# Nanobody substitutions against mouse acyl-coenzyme A thioesterase 10

The surface covered by this nanobody was a patch of helices, with adjoining strands and loops, on a HotDog ACOT-type domain of mouse mitochondrial acyl-coenzyme A thioesterase 10. All structures and effects on binding described here were computed by a model, and none was measured in a laboratory.

Target sequence: SYIEVLLPLGTDPELRDKYVTVQNTVRFGRILEDLDSLGVLVCYMHNHNHSTNMSLLSIVTVLVDKIDMCKHSLSPEQDIKFTGHVSWVGNTTMEVKMKMFQLHDDETYWPVLDATFVMVAQDSE

Starting nanobody (VHH, 123 residues): EVKLVESGGGLVQPGGSLRLSCAASGGSYNVLFMGWYRQTPGKQRDLVADITRSGNTNYGDSVKGRFTISRDNTKNTVYLQMNSLKPEDTAVYYCARLEVTLFPGGFELTLYWGQGTQVTVSS

Computed backbone of the complex, before any changes:
């Protein structure tokens, strides 16, 4: 019930241009947008794995409970890995725990960020 | 560009077995699942089985207990072992692969299909 998504900043220069400033720094606002999208995707995959009928278009973030940075800066040229899973399920809500890692010089992923989002399924309105 | 190549279909008698393979080339690291759907003429494609990147499996009710999906991450290939085949399993079997692409402000899901391989269960 968890997903893993790679953001290949190290190997995809066209993608990197969308995330990195001319001063060679990672735009953290883009990362926050990705966490929001990942929360929706995690809920979608949870529903798929449990055969529920929650629509992807009906899932929105209601609350960012916690974002905890383990490292204060991101490398603009190293791959980022996101992980996410549903940690709690209510009637129309899900708590999603997400982690972000970045590839280190020793070819291993080191933790950078932990996040907890609360997602709500709602009618398309 | 993603290419999915199915193999292993054919004609088999009831009670027999077949093993389907689907090899993927191209595409991104960000695969949510791969699996198999099947289609008889005039009907929509039905889920047979899928397997997520983490190894979770999902089966259609009519094949549970008889079919087994597995994968070989080193070859980017998924397999469907089909045992105790019945005439109602006759269909074109399609490999499916769901990928995700992240971009600022959203994501895009892309479902890729193979060309299909015929499985016929007939006495």
């Amino acid at each position: 019930s968890y997903i893993e998504v790679l953001l290949p900043l190290g190997t995809d220069p066209e993608l990197r241009d969308k995330y990195v400033t001319v001063q060679n720094t990672v735009r953290f606002g883009r990362i926050l947008e990705d966490l929001d999208s990942l929360g929706v995707l995690v809920c979608y995959m949870h529903n798929h794995n449990h055969s529920t009928n929650m629509s992807l278009l009906s899932i929105v973030t209601v609350l960012v409970d916690k974002i905890d940075m383990c490292k204060h800066s991101l490398s603009p040229e190293q791959d980022i890995k996101f992980t996410g899973h549903v940690s709690w399920v209510g009637n129309t809500t899900m708590e999603v725990k997400m982690k972000m890692f970045q590839l280190h010089d020793d070819e291993t992923y080191w933790p950078v960020l932990d996040a907890t989002f609360v997602m709500v399924a709602q009618d398309s309105e | 560009e993603v290419k999915l190549v199915e193999s292993g279909g054919g004609l088999v008698q009831p009670g027999g077995s077949l093993r389907l393979s689907c090899a993927a080339s191209g595409g991104s690291y960000n695969v949510l699942f791969m699996g198999w759907y099947r289609q008889t003429p005039g009907k929509q494609r039905d889920l047979v089985a899928d397997i997520t990147r983490s190894g979770n499996t999902n089966y259609g009710d009519s094949v549970k207990g008889r079919f087994t999906i597995s994968r070989d991450n080193t070859k980017n290939t998924v397999y469907l072992q089909m045992n105790s085949l019945k005439p109602e399993d006759t269909a074109v079997y399609y490999c499916a692969r769901l990928e995700v692409t992240l971009f600022p402000g959203g994501f895009e899901l892309t479902l890729y299909w193979g060309q299909g391989t015929q499985v016929t269960v007939s006495s």

Numbering is sequential along each chain and follows no antibody scheme. A script chose the substitutions, and each mutant was made from and compared with the current lead, the best design up to that point. The first lead was the starting nanobody, which could not be placed reliably on the target.

## The three CDR loops

In silico, the affinity of the mutant carrying R53->L in CDR2 and L102->Y in CDR3 declined relative to the current lead. The pair removed a positive charge from one loop and added an aromatic ring to the other. Neither design had a dependable pose, so contacts could not explain the decline.

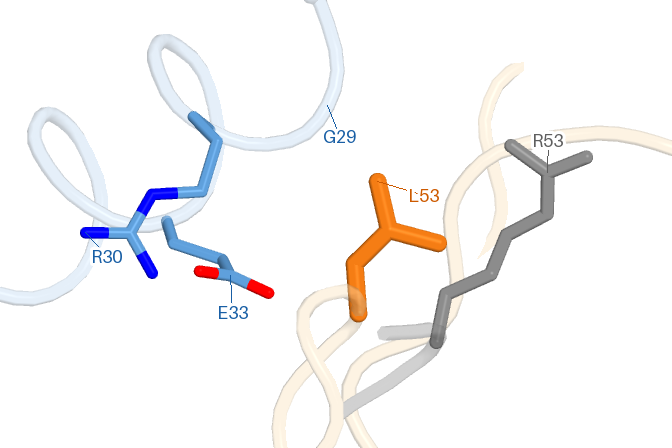
R53->L near target G29, R30 and E33, with the old binder laid onto the new pose; close-ups show the old side chain in gray, the new one in orange and target residues in blue. Dashes in these pictures mark polar contacts in a single prediction; only those that persist from model to model count as bonds in the text.

With S54->N and N56->E in CDR2 and P104->G in CDR3, the binder was predicted to bind probably more weakly than the current lead. The substitutions added an amide and a negative charge and freed a backbone that proline had restrained. Its placement stayed uncertain, and it was set aside.

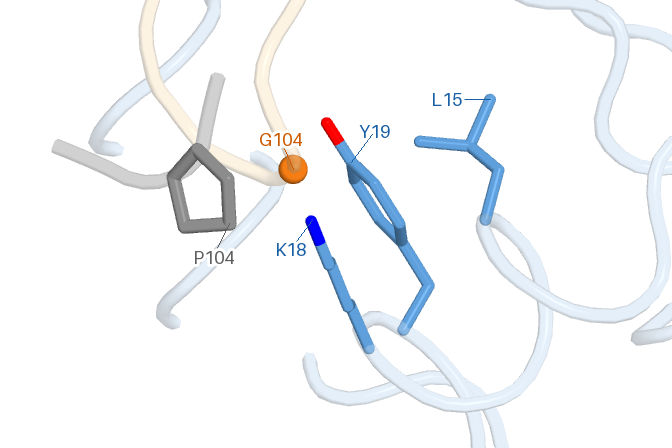
P104->G near target L15, K18 and Y19, with the old binder laid onto the new pose.

Applied together, N30->L and L32->V in CDR1 and D50->L in CDR2 were predicted to be detrimental to binding. Two polar side chains became leucines, which cannot make side-chain hydrogen bonds, and an existing leucine was shortened. No trustworthy pose showed which change mattered.

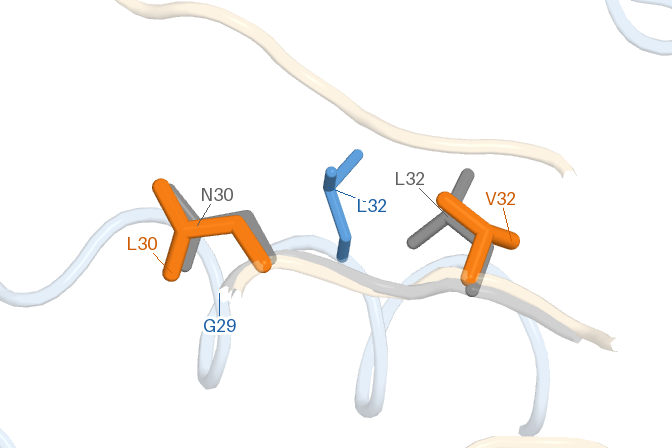
Binder N30->L and L32->V near target G29 and L32, with the old binder laid onto the new pose.

The modelled outcome of Y29->N, R53->H and P104->W, one in each CDR, was a loss of binding. CDR1 gave up an aromatic ring, CDR2 lost its arginine, and CDR3 gained a bulky indole. The binding geometry remained unresolved, as did the cause of the loss.

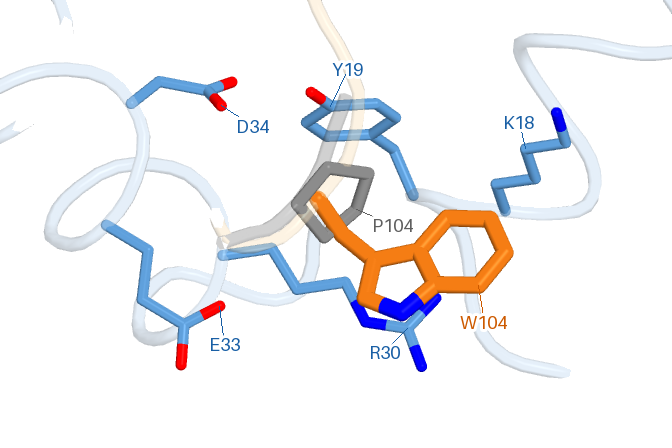
P104->W with target K18, Y19, R30, E33 and D34.

The computed affinity of the CDR3 mutant F107->T was on par with the current lead. A large hydrophobic ring became a small polar side chain, but with neither binder settled on the target, this said little about what the position needed in a formed interface. F107 was retained.

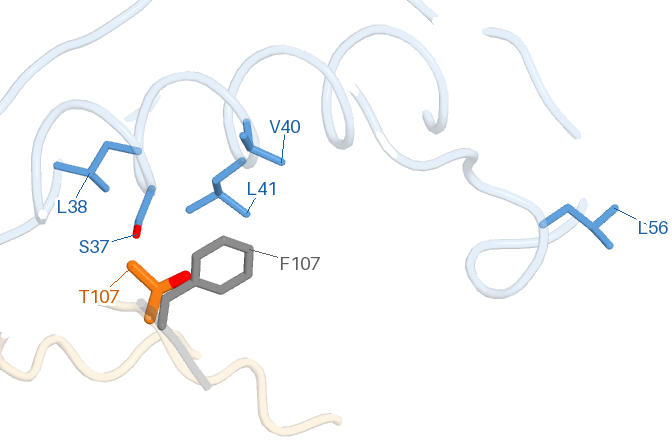
F107->T with target S37, L38, V40, L41 and L56.

The CDR2 mutant S54->Y was expected to bind about as strongly as the current lead. Tyrosine kept a hydroxyl and added a broad ring, yet no definite pose emerged in which to assign it a partner. The serine stayed.

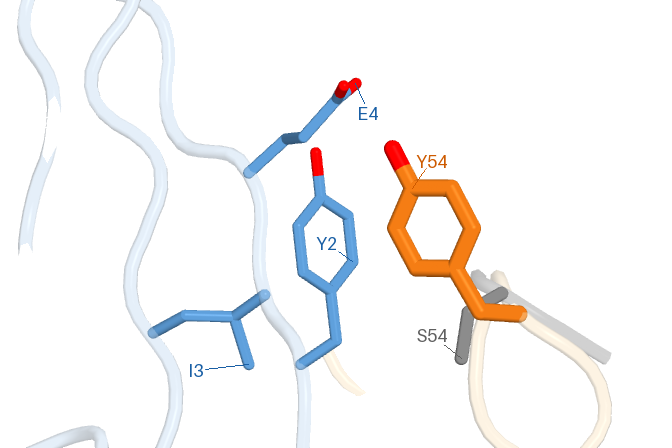
S54->Y with target Y2, I3 and E4.

Combining T52->L in CDR2 with P104->V and G106->H in CDR3 was predicted to harm binding. Besides adding bulk, the substitutions changed which backbone shapes CDR3 could adopt. The complex was too uncertain to link the result to either effect.

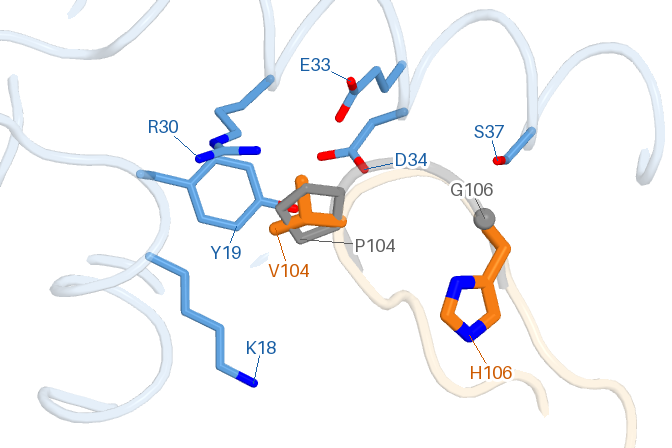
P104->V and G106->H with target K18, Y19, R30, E33, D34 and S37.

For V31->T in CDR1, N56->R in CDR2 and G106->H in CDR3, the computed outcome was a loss of binding, again without a reliable pose. Both mutants containing H106 had fared worse, but each carried other substitutions, so histidine could not be singled out. The starting nanobody remained the current lead.

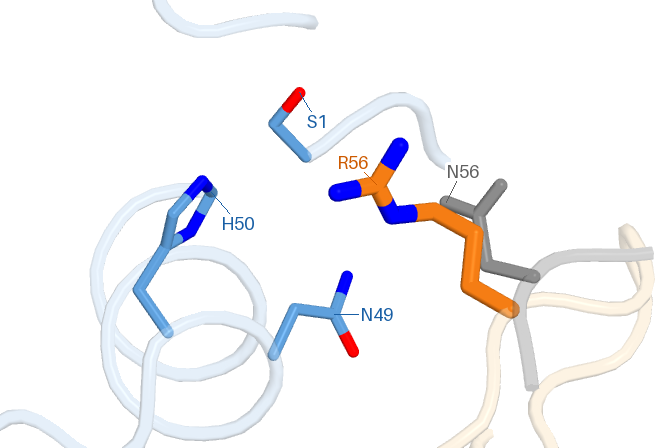
N56->R with target S1, N49 and H50.

## Around target S1, Y44 and N49

In silico, N56->E in CDR2 with F103->Y and E108->D in CDR3 improved affinity over the current lead. The binder now had a credible pose. Its E56 hydrogen-bonded to target N49 and to the backbone of target S1, while its Y103 only grazed target Y19 and D34, and its D108 had no consistent partner.

Glutamate reaches farther than asparagine and readily accepts hydrogen bonds, which may have suited this polar spot. However, N56->E had also appeared in an earlier mutant that probably fared worse, and none of the three substitutions was tested alone. They were carried forward as a set.

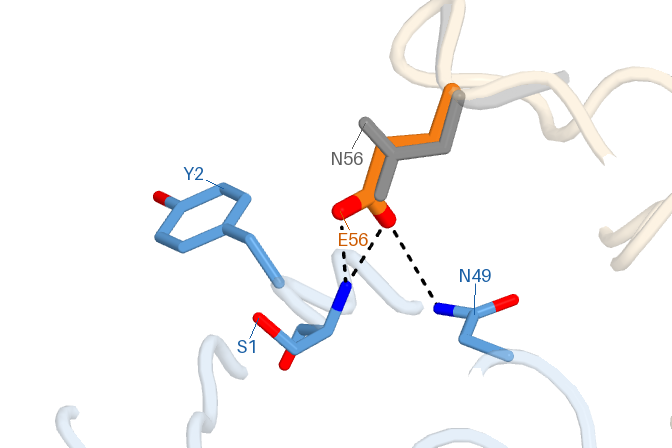
N56->E with target S1, Y2 and N49.

With L98->M at the start of CDR3, the binder was predicted to bind more strongly than the current lead. Leucine had made no persistent contact with the target, whereas methionine lightly touched target Y44, and binder L109 began packing against that same helix residue. The longer, more flexible side chain may have helped the loop settle around the aromatic ring, making the benefit partly indirect. This mutant became the current lead.

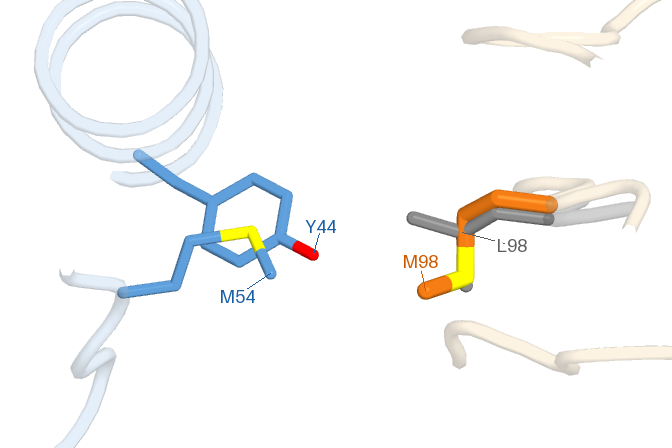
L98->M with target Y44 and M54.

## CDR3 and the helical surface from target L15 to L41

Applied to this binder, G105->L was predicted to be severely detrimental to binding. The glycine backbone had hydrogen-bonded to target E33, and with leucine the binder could no longer be placed with confidence. Glycine permits tight turns and a close backbone approach, so a branched side chain plausibly distorted the loop or held it off the helix. G105 was kept.

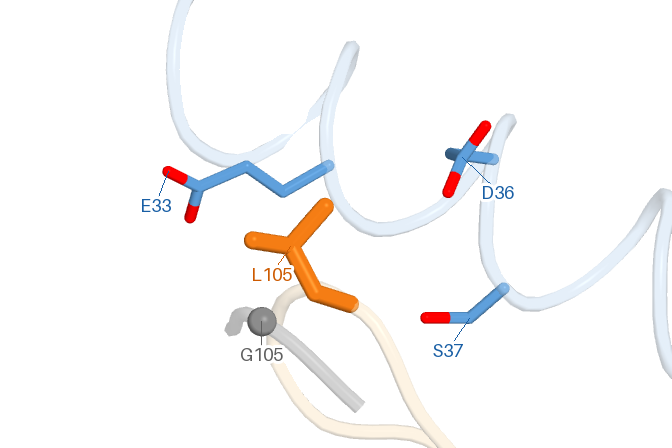
G105->L with target E33, D36 and S37.

The predicted outcome of P104->V was a loss of binding. Proline had rested against target K18, Y19 and R30, and valine kept only Y19 and R30. Binder L102 also lost its packing with target F82, and binder G105 its backbone hydrogen bond to target E33.

In CDR2, T52 gained contact with target M45, and E56 gained hydrogen bonds to target S1 and the backbone of Y2. These apparently did not offset a poorer fit of CDR3, perhaps because valine branches close to the backbone and suits turns poorly. The lead was unchanged.

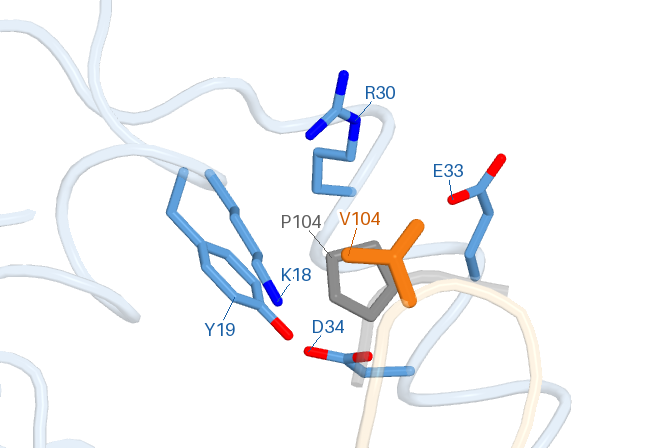
P104->V with target K18, Y19, R30, E33 and D34.

The modelled affinity of the P104->G mutant declined relative to the current lead. Proline's packing gave way to glancing contacts with target L15, K18, Y19, R30 and D34. Binder V100 and L102 stopped packing against target L41 and F82, respectively, and binder E56 lost its hydrogen bond to target N49.

E56 instead lay against target S1 and hydrogen-bonded to the backbone of Y2, while binder L32 reached target I3. In this background, removing the proline ring seemed to cost more packing than the freer loop recovered, and the mutant was not kept.

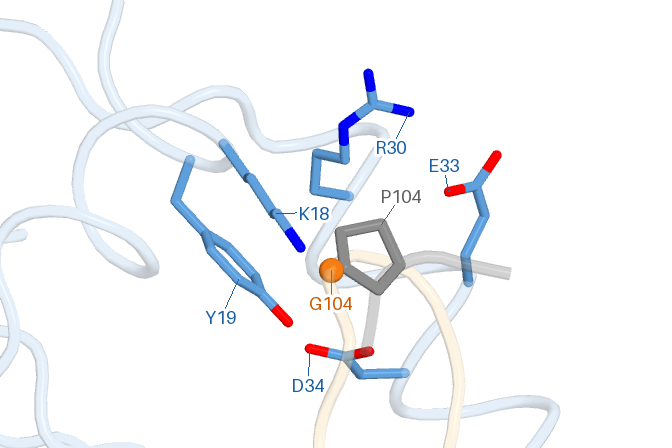
P104->G with target K18, Y19, R30, E33 and D34.

With P104->G and L109->P together, the binder was expected to bind more strongly than the current lead. G104 again traded proline's packing for light contact, here with target L15, K18, Y19 and R30. Position 109 changed partners: leucine had leaned on target Y44, whereas proline sat against target L41 and L56, aliphatic side chains well matched to its nonpolar ring.

Elsewhere, binder L32 gained target I3, and binder L102 exchanged target F82 for L7. The backbone hydrogen bond of binder G106 moved from target S37 to D34, and that of binder G105 to target E33 was lost.

Because P104->G alone had lowered predicted binding in the same lead, L109->P made the difference between the two mutants. Proline may have restrained the loop at a more useful point, although it was never tried without G104. The F82 contact of L102 had disappeared in better and worse mutants alike, so its loss alone could not explain the earlier declines. Both substitutions were carried forward.

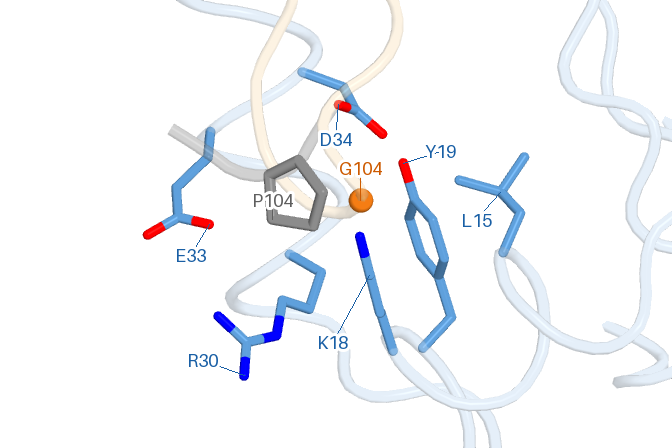
P104->G with target L15, K18, Y19, R30, E33 and D34.

F107->Y was predicted to be highly detrimental to binding. Phenylalanine had nestled among target V5, D34, S37, L38, L41 and F82, with its backbone hydrogen-bonded to S37. Tyrosine kept most of these neighbours but lost F82 and the hydrogen bond.

The changes spread beyond CDR3. Binder Y29 left target L6 and hydrogen-bonded to target D12, while binder R53 took up contact with L6. Binder L32 lost target I3, and binder Y37 replaced D50 as a hydrogen-bond partner of target H48. A likely reading was that the largely hydrophobic pocket could not accommodate a hydroxyl at the ring's tip without shifting the binder. The earlier, neutral F107->T involved a much smaller side chain and a binder with no settled pose. F107 was retained.

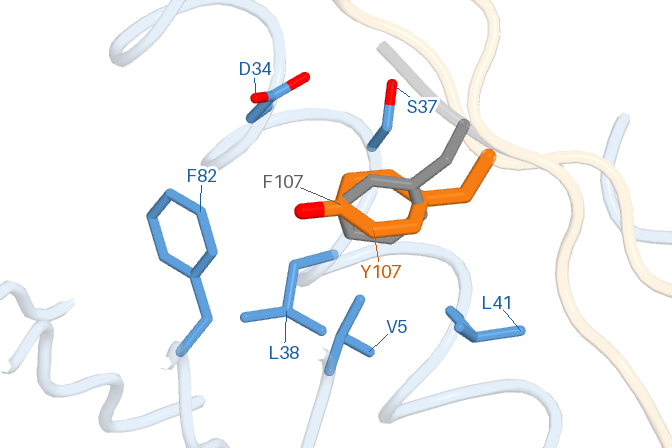
F107->Y with target V5, D34, S37, L38, L41 and F82.

## The whole interface

The best design overall carried N56->E, L98->M, F103->Y, P104->G, E108->D and L109->P. Its predicted binding was far better than that of the starting nanobody, and its interface was modelled with moderate confidence.

Final sequence: EVKLVESGGGLVQPGGSLRLSCAASGGSYNVLFMGWYRQTPGKQRDLVADITRSGETNYGDSVKGRFTISRDNTKNTVYLQMNSLKPEDTAVYYCARMEVTLYGGGFDPTLYWGQGTQVTVSS

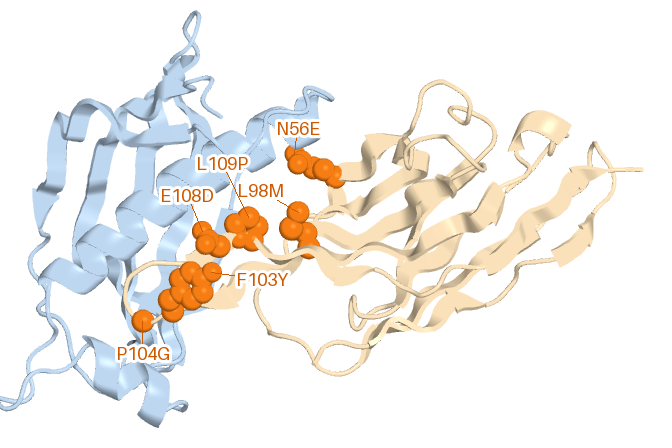
The final complex, with the target in pale blue, the binder in pale orange and side chains that differ from the start as orange spheres.

The predictions favored hydrophobic CDR3 side chains across the target's helices and strands. Binder F107 filled the pocket lined by target V5, L38, L41 and F82. Around it, M98 met target Y44, V100 met L41, L102 met L7 and L15, and P109 met L41 and L56. The middle of the loop used its backbone, with Y103, G105 and G106 hydrogen-bonding to target K18, Y19 and D34, respectively.

In the favored design, CDR1 added aromatic and aliphatic packing: Y29 on target L6, L32 on I3 and M45, and F33 on M45 and H48. Polar side chains completed the interface, with binder N30 hydrogen-bonded to the target L6 backbone, D50 to H48 and E56 to N49, and N58 resting against N49. None of these CDR1 and CDR2 positions was varied alone.

Once the binder had a defined pose, the predictions favored keeping phenylalanine at 107 and glycine at 105, and they weighed most heavily against tyrosine and leucine at those respective positions. They also disfavored valine at 104, and accepted glycine there only alongside proline at 109.